The target was the nucleoside diphosphate kinase regulator from Marinoscillum.

Target sequence (residues cited without a prefix): MNRRLITIIDYERLLALKELALLTTETSENVRKLYTELMHAHMLKPGYISENAITMNSRILLRELHTGRQIDLTITYPRDSNAMERRVSVFSEIGTALLGKLVGDRVSWKIKDREAHFEILEVLYQPEAVGHFNL

Starting antibody Fv (heavy chain H: and light chain L:, each numbered sequentially): VH: QVQLQQSGPGLVKPSQTLSLTCTVAGGSISDDYSLNSWIRQPAGKGLEWIGRISYDGKLYYNPSLKSRVTISVDTSKNQFSLRLSSVTAEDTAVYYCARKIAYDIGTPYRMHVWGKGTTVTVSS VL: AIRMTQSPSSLSASVGDRVTITCQASQDIFSLLNWYQQKPGKAPKLLIYVTSRLQTGVPSRFSGSGFGTDFTFTISSLQPEDIATYYCQQSFQMDRTFGQGTKLEIK

All structures and binding effects described here were computed, not measured.

## Trial 1: H:D56E/H:K58R

The pair H:D56E/H:K58R was predicted to leave binding about the same. The longer H:Glu56 hydrogen-bonded to His132, and H:Arg58 reached Val130 and Phe133 as well as Gly131. Elsewhere, L:Arg53 gained a salt bridge to Glu119, but H:Tyr55 lost its bond to His132 and L:Met94 left Tyr48. Gains and losses may have cancelled, and the starting design remained the current lead.

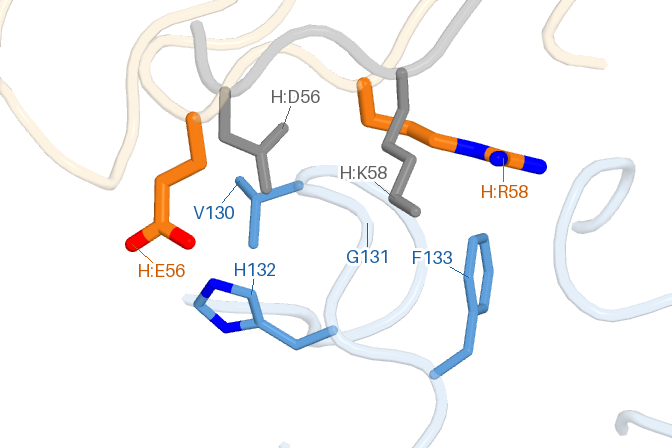
H:D56E/H:K58R beside Val130, Gly131, His132 and Phe133, with old side chains gray, new ones orange and target residues blue. Here and below, any dashes link polar atoms that lie close in one sampled model; the discussion ignores those that don't recur across predictions.

## Trial 2: L:F92T

L:F92T was predicted to weaken binding and was dropped. In CDR-L3, the phenylalanine had rested against Leu5, His42 and Leu44. The variant could not be placed reliably on the target, but a small, polar threonine probably could not cover this largely hydrophobic patch.

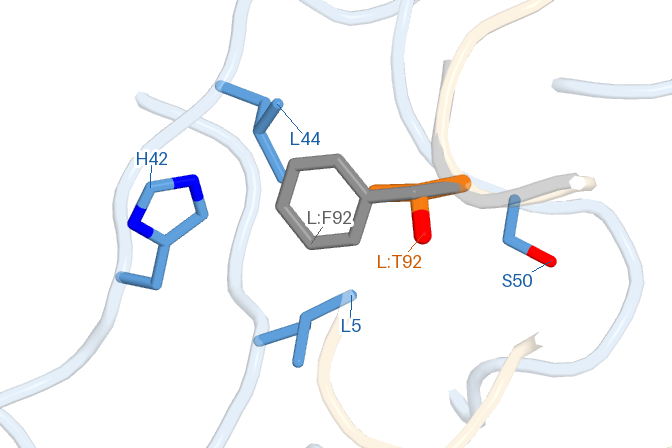
L:F92T with target Leu5, His42, Leu44 and Ser50.

## Trial 3: H:Y60F/L:L32D

Together, H:Y60F/L:L32D were predicted to weaken binding greatly, and neither was kept. H:Tyr60 had touched Gly47, while L:Leu32 had lain against Ser50 and Leu102. No dependable model of the new complex emerged. Burying a carboxylate beside Leu102 was a plausible cost, although the lost tyrosine hydroxyl could also have mattered.

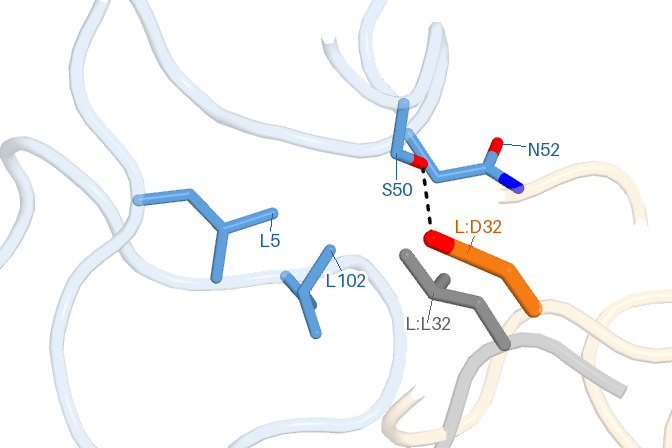
L:L32D near Ser50, Asn52 and Leu102.

## Trial 4: H:K58R/H:Y60R/H:R110K/L:L32F

The set H:K58R/H:Y60R/H:R110K/L:L32F was predicted to weaken binding sharply and was discarded. H:Arg110 had linked Asn52 and Glu122, a task suited to its broad guanidinium group. Lysine may have served less well, or the bulkier L:Phe32 may have crowded Ser50 and Leu102. With the variant's placement uncertain, no single edit could be blamed.

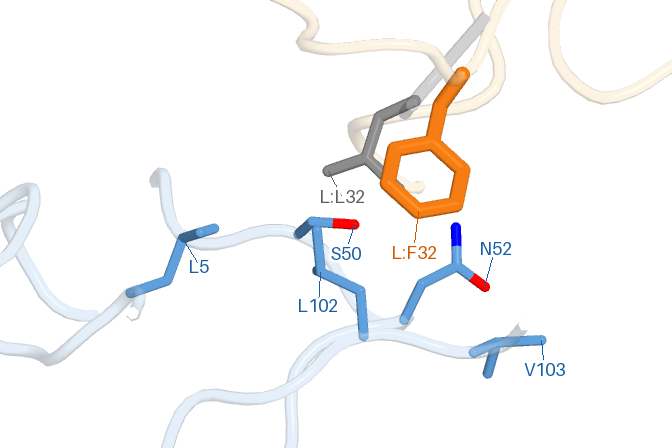
L:L32F among Ser50, Asn52, Leu102 and Val103.

## Trial 5: H:K58Y

H:K58Y was predicted to strengthen binding greatly, and the variant became the current lead. Where the CDR-H2 lysine had met only Gly131, tyrosine lay across Val130, Gly131 and Phe133. H:Tyr60 also shifted from Gly47 to Tyr48, and H:Ile105 reached Asp72. In trial 1, H:Arg58 had touched the same residues as this tyrosine without net benefit, albeit alongside another edit. That comparison suggested that a flat, rigid ring suited this nonpolar surface better than a flexible, charged chain.

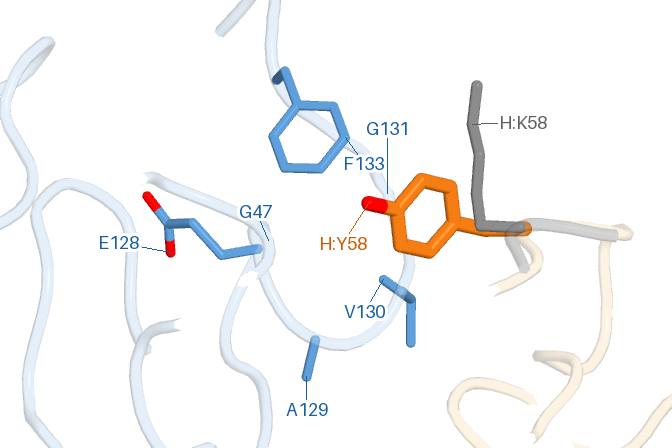
H:K58Y beside Ala129, Val130, Gly131 and Phe133.

## Trial 6: H:A102K

Predicted binding hardly changed with H:A102K, so the current lead stood. The CDR-H3 alanine had only grazed Leu124, and the lysine found no lasting partner despite its greater reach.

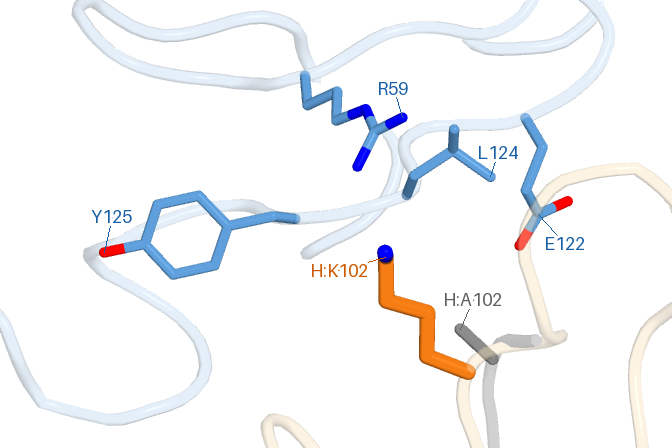
H:A102K near Glu122, Leu124 and Tyr125.

## Trial 7: H:D56T/L:M94R

H:D56T/L:M94R was predicted to strengthen binding by a wide margin, and both edits were carried forward. L:Met94 had simply rested on Gly47 and Tyr48, whereas arginine hydrogen-bonded to the backbone of Pro46, Gly47, Ile49 and Glu128 and lay against Glu51. Backbone carbonyls are good acceptors for a guanidinium group, which can donate in several directions.

At H:56, threonine exchanged the bond that aspartate had by then formed with His132 for one to the Val130 backbone, while nestling against both residues. L:Phe30 meanwhile lost Arg3 and Leu5. The arginine network was an attractive explanation for the gain, but neither edit was tested alone.

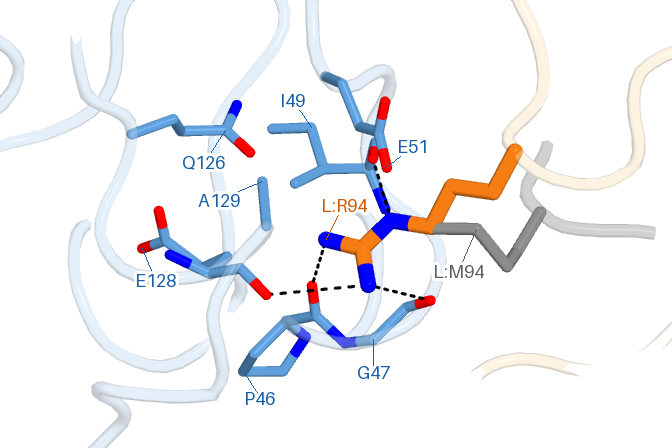
L:M94R with Pro46, Gly47, Ile49, Glu51 and Glu128.

## Trial 8: H:K100R

H:K100R had little predicted effect on binding and was not adopted. In the current lead, the lysine formed a salt bridge with Glu122, while arginine merely brushed Glu122 and Val123. The bridge seemed dispensable, perhaps because H:Arg110 also paired with Glu122.

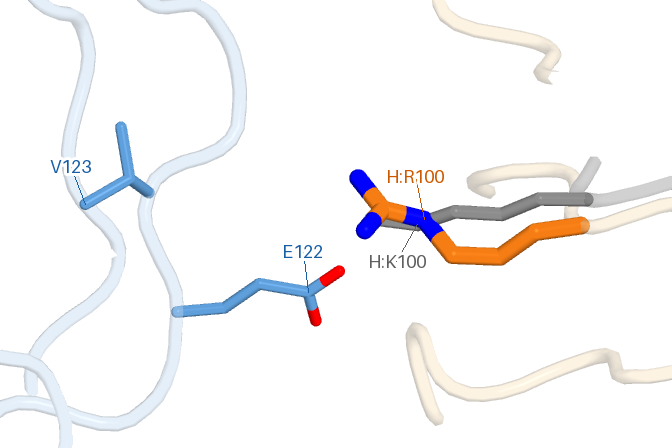
H:K100R beside Glu122 and Val123.

## Trial 9: H:Y109I/L:F30Y

With H:Y109I/L:F30Y, predicted binding stayed level, and the current lead was retained. Neither side chain at H:109 engaged the target consistently. L:Tyr30 preserved the ring's contact with Leu102 and added Asn2, apparently to little effect.

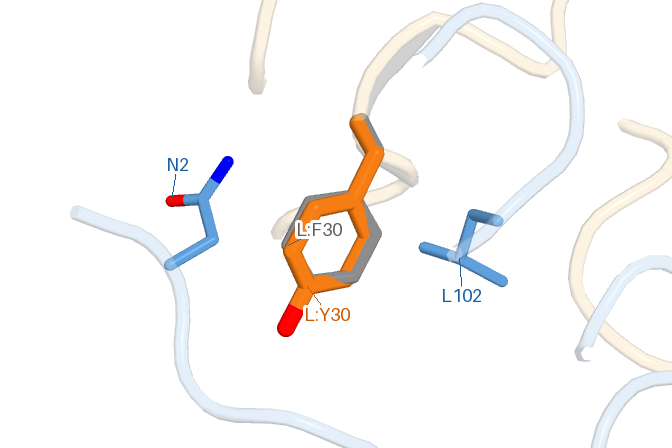
L:F30Y with target Asn2 and Leu102.

## Trial 10: H:Y33F/L:R53F/L:R94L/L:R96N

The edits H:Y33F/L:R53F/L:R94L/L:R96N were predicted to weaken binding severely and were rejected. They removed the salt bridges from L:Arg53 to Glu119 and from L:Arg96 to Glu51, along with the side chains at L:53 and L:94 that bonded to the target backbone. H:Tyr33, against Tyr125, lost only its hydroxyl. The new complex was too uncertain to inspect, but the loss of positive charge and hydrogen-bond donors was the likelier cause.

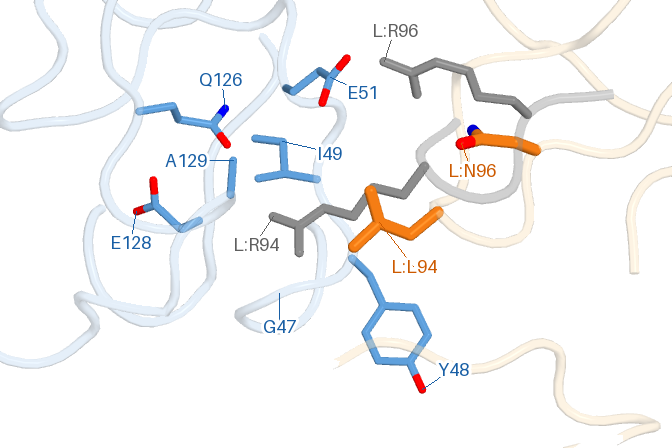
L:R94L/L:R96N near Gly47, Ile49, Glu51 and Glu128.

## Trial 11: H:R52T/H:I105N/L:S31E/L:V50T

H:R52T/H:I105N/L:S31E/L:V50T was predicted to weaken binding greatly and was set aside. The short H:Thr52 lost arginine's salt bridge to Glu51 and its bond to the Ala129 backbone. L:Glu31 gave up serine's bond to the Val103 backbone and, although touching Leu102, brought negative charge close to Asp105. L:Thr50 only skimmed Val103, which valine had pressed against, and H:Asn105 lost a faint contact with Asp72. Lost bonds, repulsion and looser packing may all have contributed.

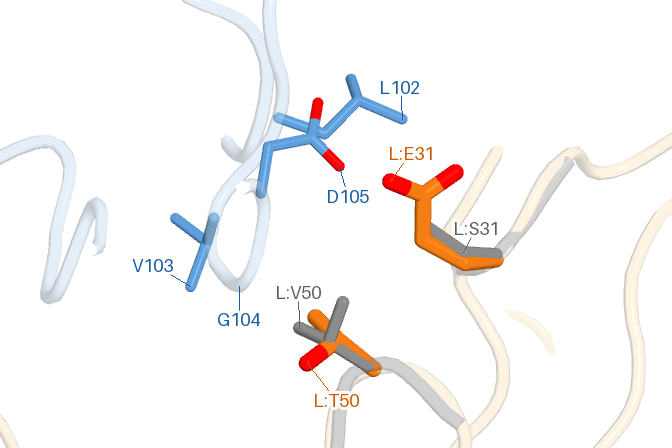
L:S31E/L:V50T near Leu102, Val103 and Asp105, with the old binder superimposed on the new pose.

## Trial 12: H:D32S/H:Y33D/H:K100R/H:G106D

Binding was predicted to be largely unchanged by H:D32S/H:Y33D/H:K100R/H:G106D, and none was kept. H:Asp33 retained only a trace of tyrosine's contact with Tyr125, and H:Arg100 again lacked the Glu122 bridge. Positions H:32 and H:106 made little or no contact before or after. These side chains appeared to contribute little in this design.

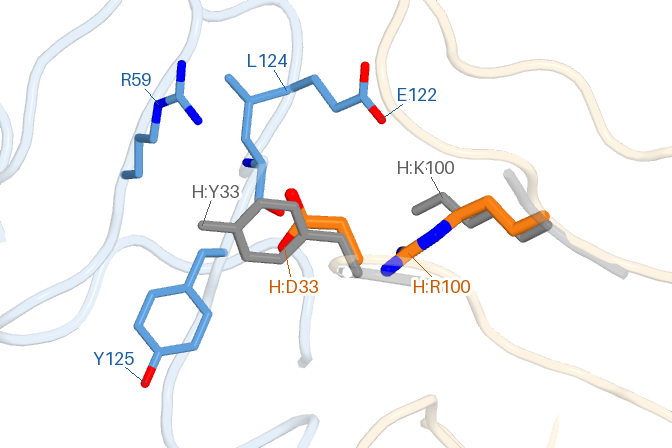
H:Y33D/H:K100R with Arg59, Glu122, Leu124 and Tyr125.

## Trial 13: H:Y33F/H:R52L/H:R110K/L:R53Y

The combination H:Y33F/H:R52L/H:R110K/L:R53Y was predicted to weaken binding drastically, leaving the current lead in place. H:Arg52, H:Arg110 and L:Arg53 had paired with Glu51, Glu122 and Glu119, respectively, and only the lysine replacement preserved a charge. No trustworthy arrangement was found for the variant. Since H:33 had tolerated a harsher edit in trial 12, suspicion fell on the arginine replacements as a group.

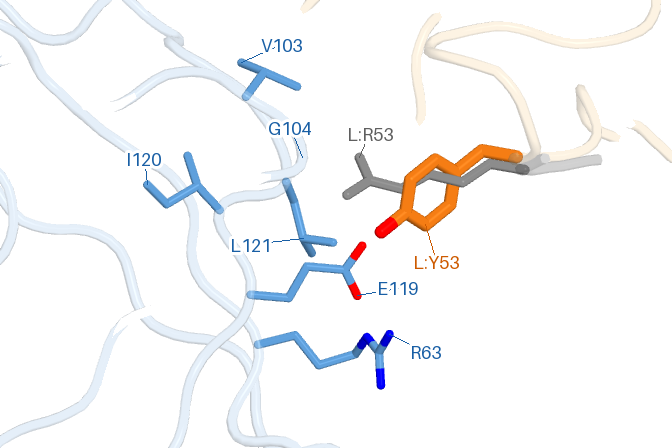
L:R53Y near Glu119, Ile120 and Leu121, with the variant superimposed on the earlier design's pose.

## Trial 14: H:S34A/H:L35F/H:A102K/H:Y103M

H:S34A/H:L35F/H:A102K/H:Y103M was predicted to strengthen binding, and this variant became the current lead. None of these positions had held a stable contact in the preceding lead. Now H:Phe35 met Val130, and H:Lys102 lay along Glu122 and Leu124 while bonding to the Val123 backbone. The flexible H:Met103 fitted against Leu61, Leu121 and Glu122, with its own backbone bonded to Glu122. H:Ala34 stayed uninvolved.

Nearby, H:Asp104 and H:Tyr33 engaged Arg59 and H:Ile105 reached Gln70, although contacts with Tyr125, Ala129 and His132 were lost. Because H:A102K alone had been neutral in an earlier lead, the gain may have reflected a joint resettling of CDR-H3 against the target's strands.

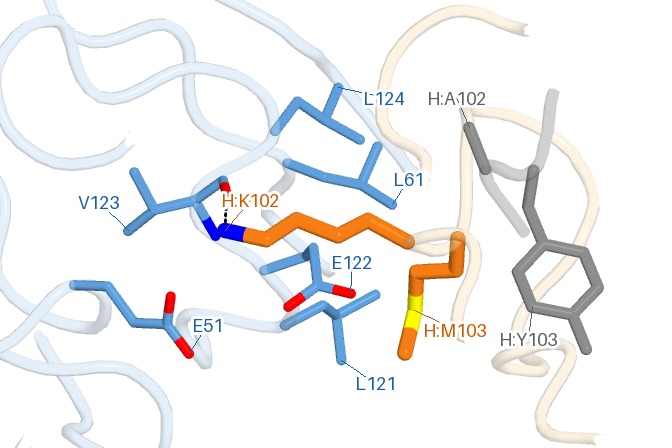
H:A102K/H:Y103M beside Leu61 and Leu121 through Leu124, with the old binder superimposed on the new pose.

## Trial 15: H:Y33N

H:Y33N left predicted binding much as it was and was not retained. Asparagine lost tyrosine's hydrogen bond to Arg59 and its contact with Leu124, and H:Ile105 slipped off Gln70. These losses did not explain the level result, though it echoed the tolerance seen in trial 12.

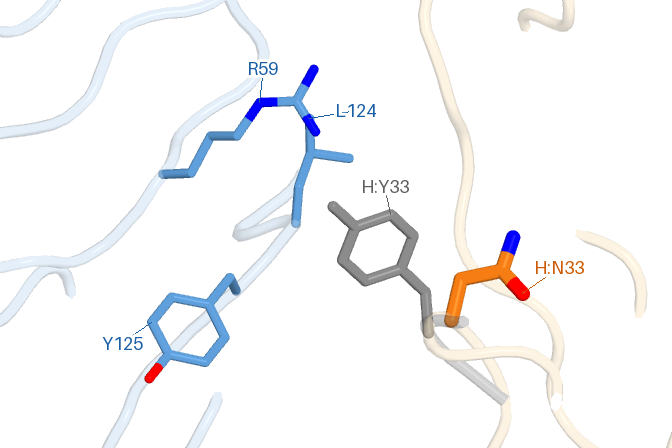
H:Y33N with Arg59, Leu124 and Tyr125.

## Trial 16: H:M103R/L:D95S

For H:M103R/L:D95S, binding was predicted to hold steady, and the current lead was kept. H:Arg103 preserved the Leu61 contact and the backbone bond to Glu122 but no longer lay against Leu121 or Glu122. Position L:95 had no regular partner in either form. A backbone bond can survive a side-chain swap, which may explain the tolerance at H:103.

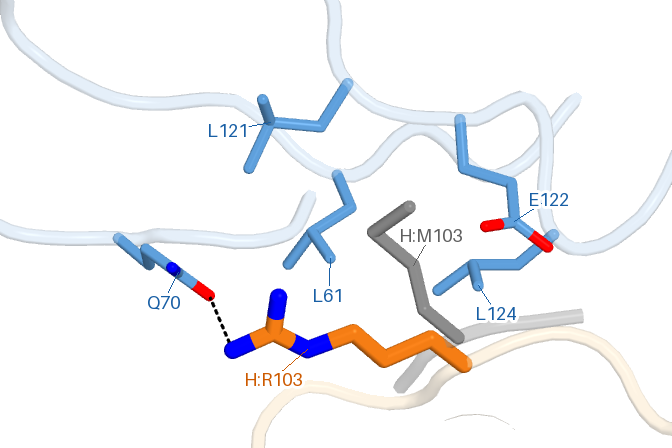
H:M103R near Leu61, Gln70, Leu121 and Glu122.

## What the predictions favored

The best design came from trial 14 and carried H:S34A/H:L35F/H:D56T/H:K58Y/H:A102K/H:Y103M/L:M94R. Together, these edits were predicted to strengthen binding greatly over the start, and the interface was modelled with confidence.

Final sequence: VH: QVQLQQSGPGLVKPSQTLSLTCTVAGGSISDDYAFNSWIRQPAGKGLEWIGRISYTGYLYYNPSLKSRVTISVDTSKNQFSLRLSSVTAEDTAVYYCARKIKMDIGTPYRMHVWGKGTTVTVSS VL: AIRMTQSPSSLSASVGDRVTITCQASQDIFSLLNWYQQKPGKAPKLLIYVTSRLQTGVPSRFSGSGFGTDFTFTISSLQPEDIATYYCQQSFQRDRTFGQGTKLEIK

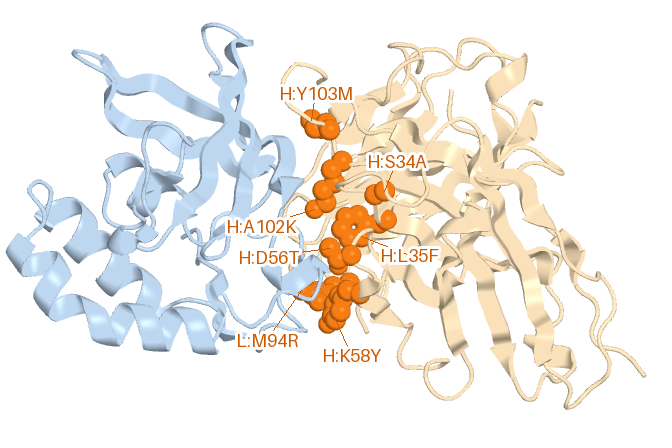
The whole final complex, with the target pale blue, the binder pale orange and side chains that differ from the start as orange spheres.

The predictions most clearly favored tyrosine at H:58, covering Val130, Gly131 and Phe133, the only gain traced to a single edit. As a pair, they favored arginine at L:94 for the backbone around Gly47 and a small, polar threonine at H:56 for Val130. As a group, they favored an aromatic ring at H:35 beside Val130 and long side chains at H:102 and H:103 along the strand bearing Glu122.

They also favored keeping a large hydrophobic residue at L:92 and, on evidence from combined edits, leucine at L:32 and arginines facing the target's glutamates: H:52 and L:96 for Glu51, H:110 for Glu122, and L:53 for Glu119. Positions H:33, H:100 and H:109 tolerated replacement. The changes to avoid, by these predictions, were stripping several interface arginines, shrinking L:92, and probably placing acidic side chains at L:31 or L:32, near Asp105 and Leu102.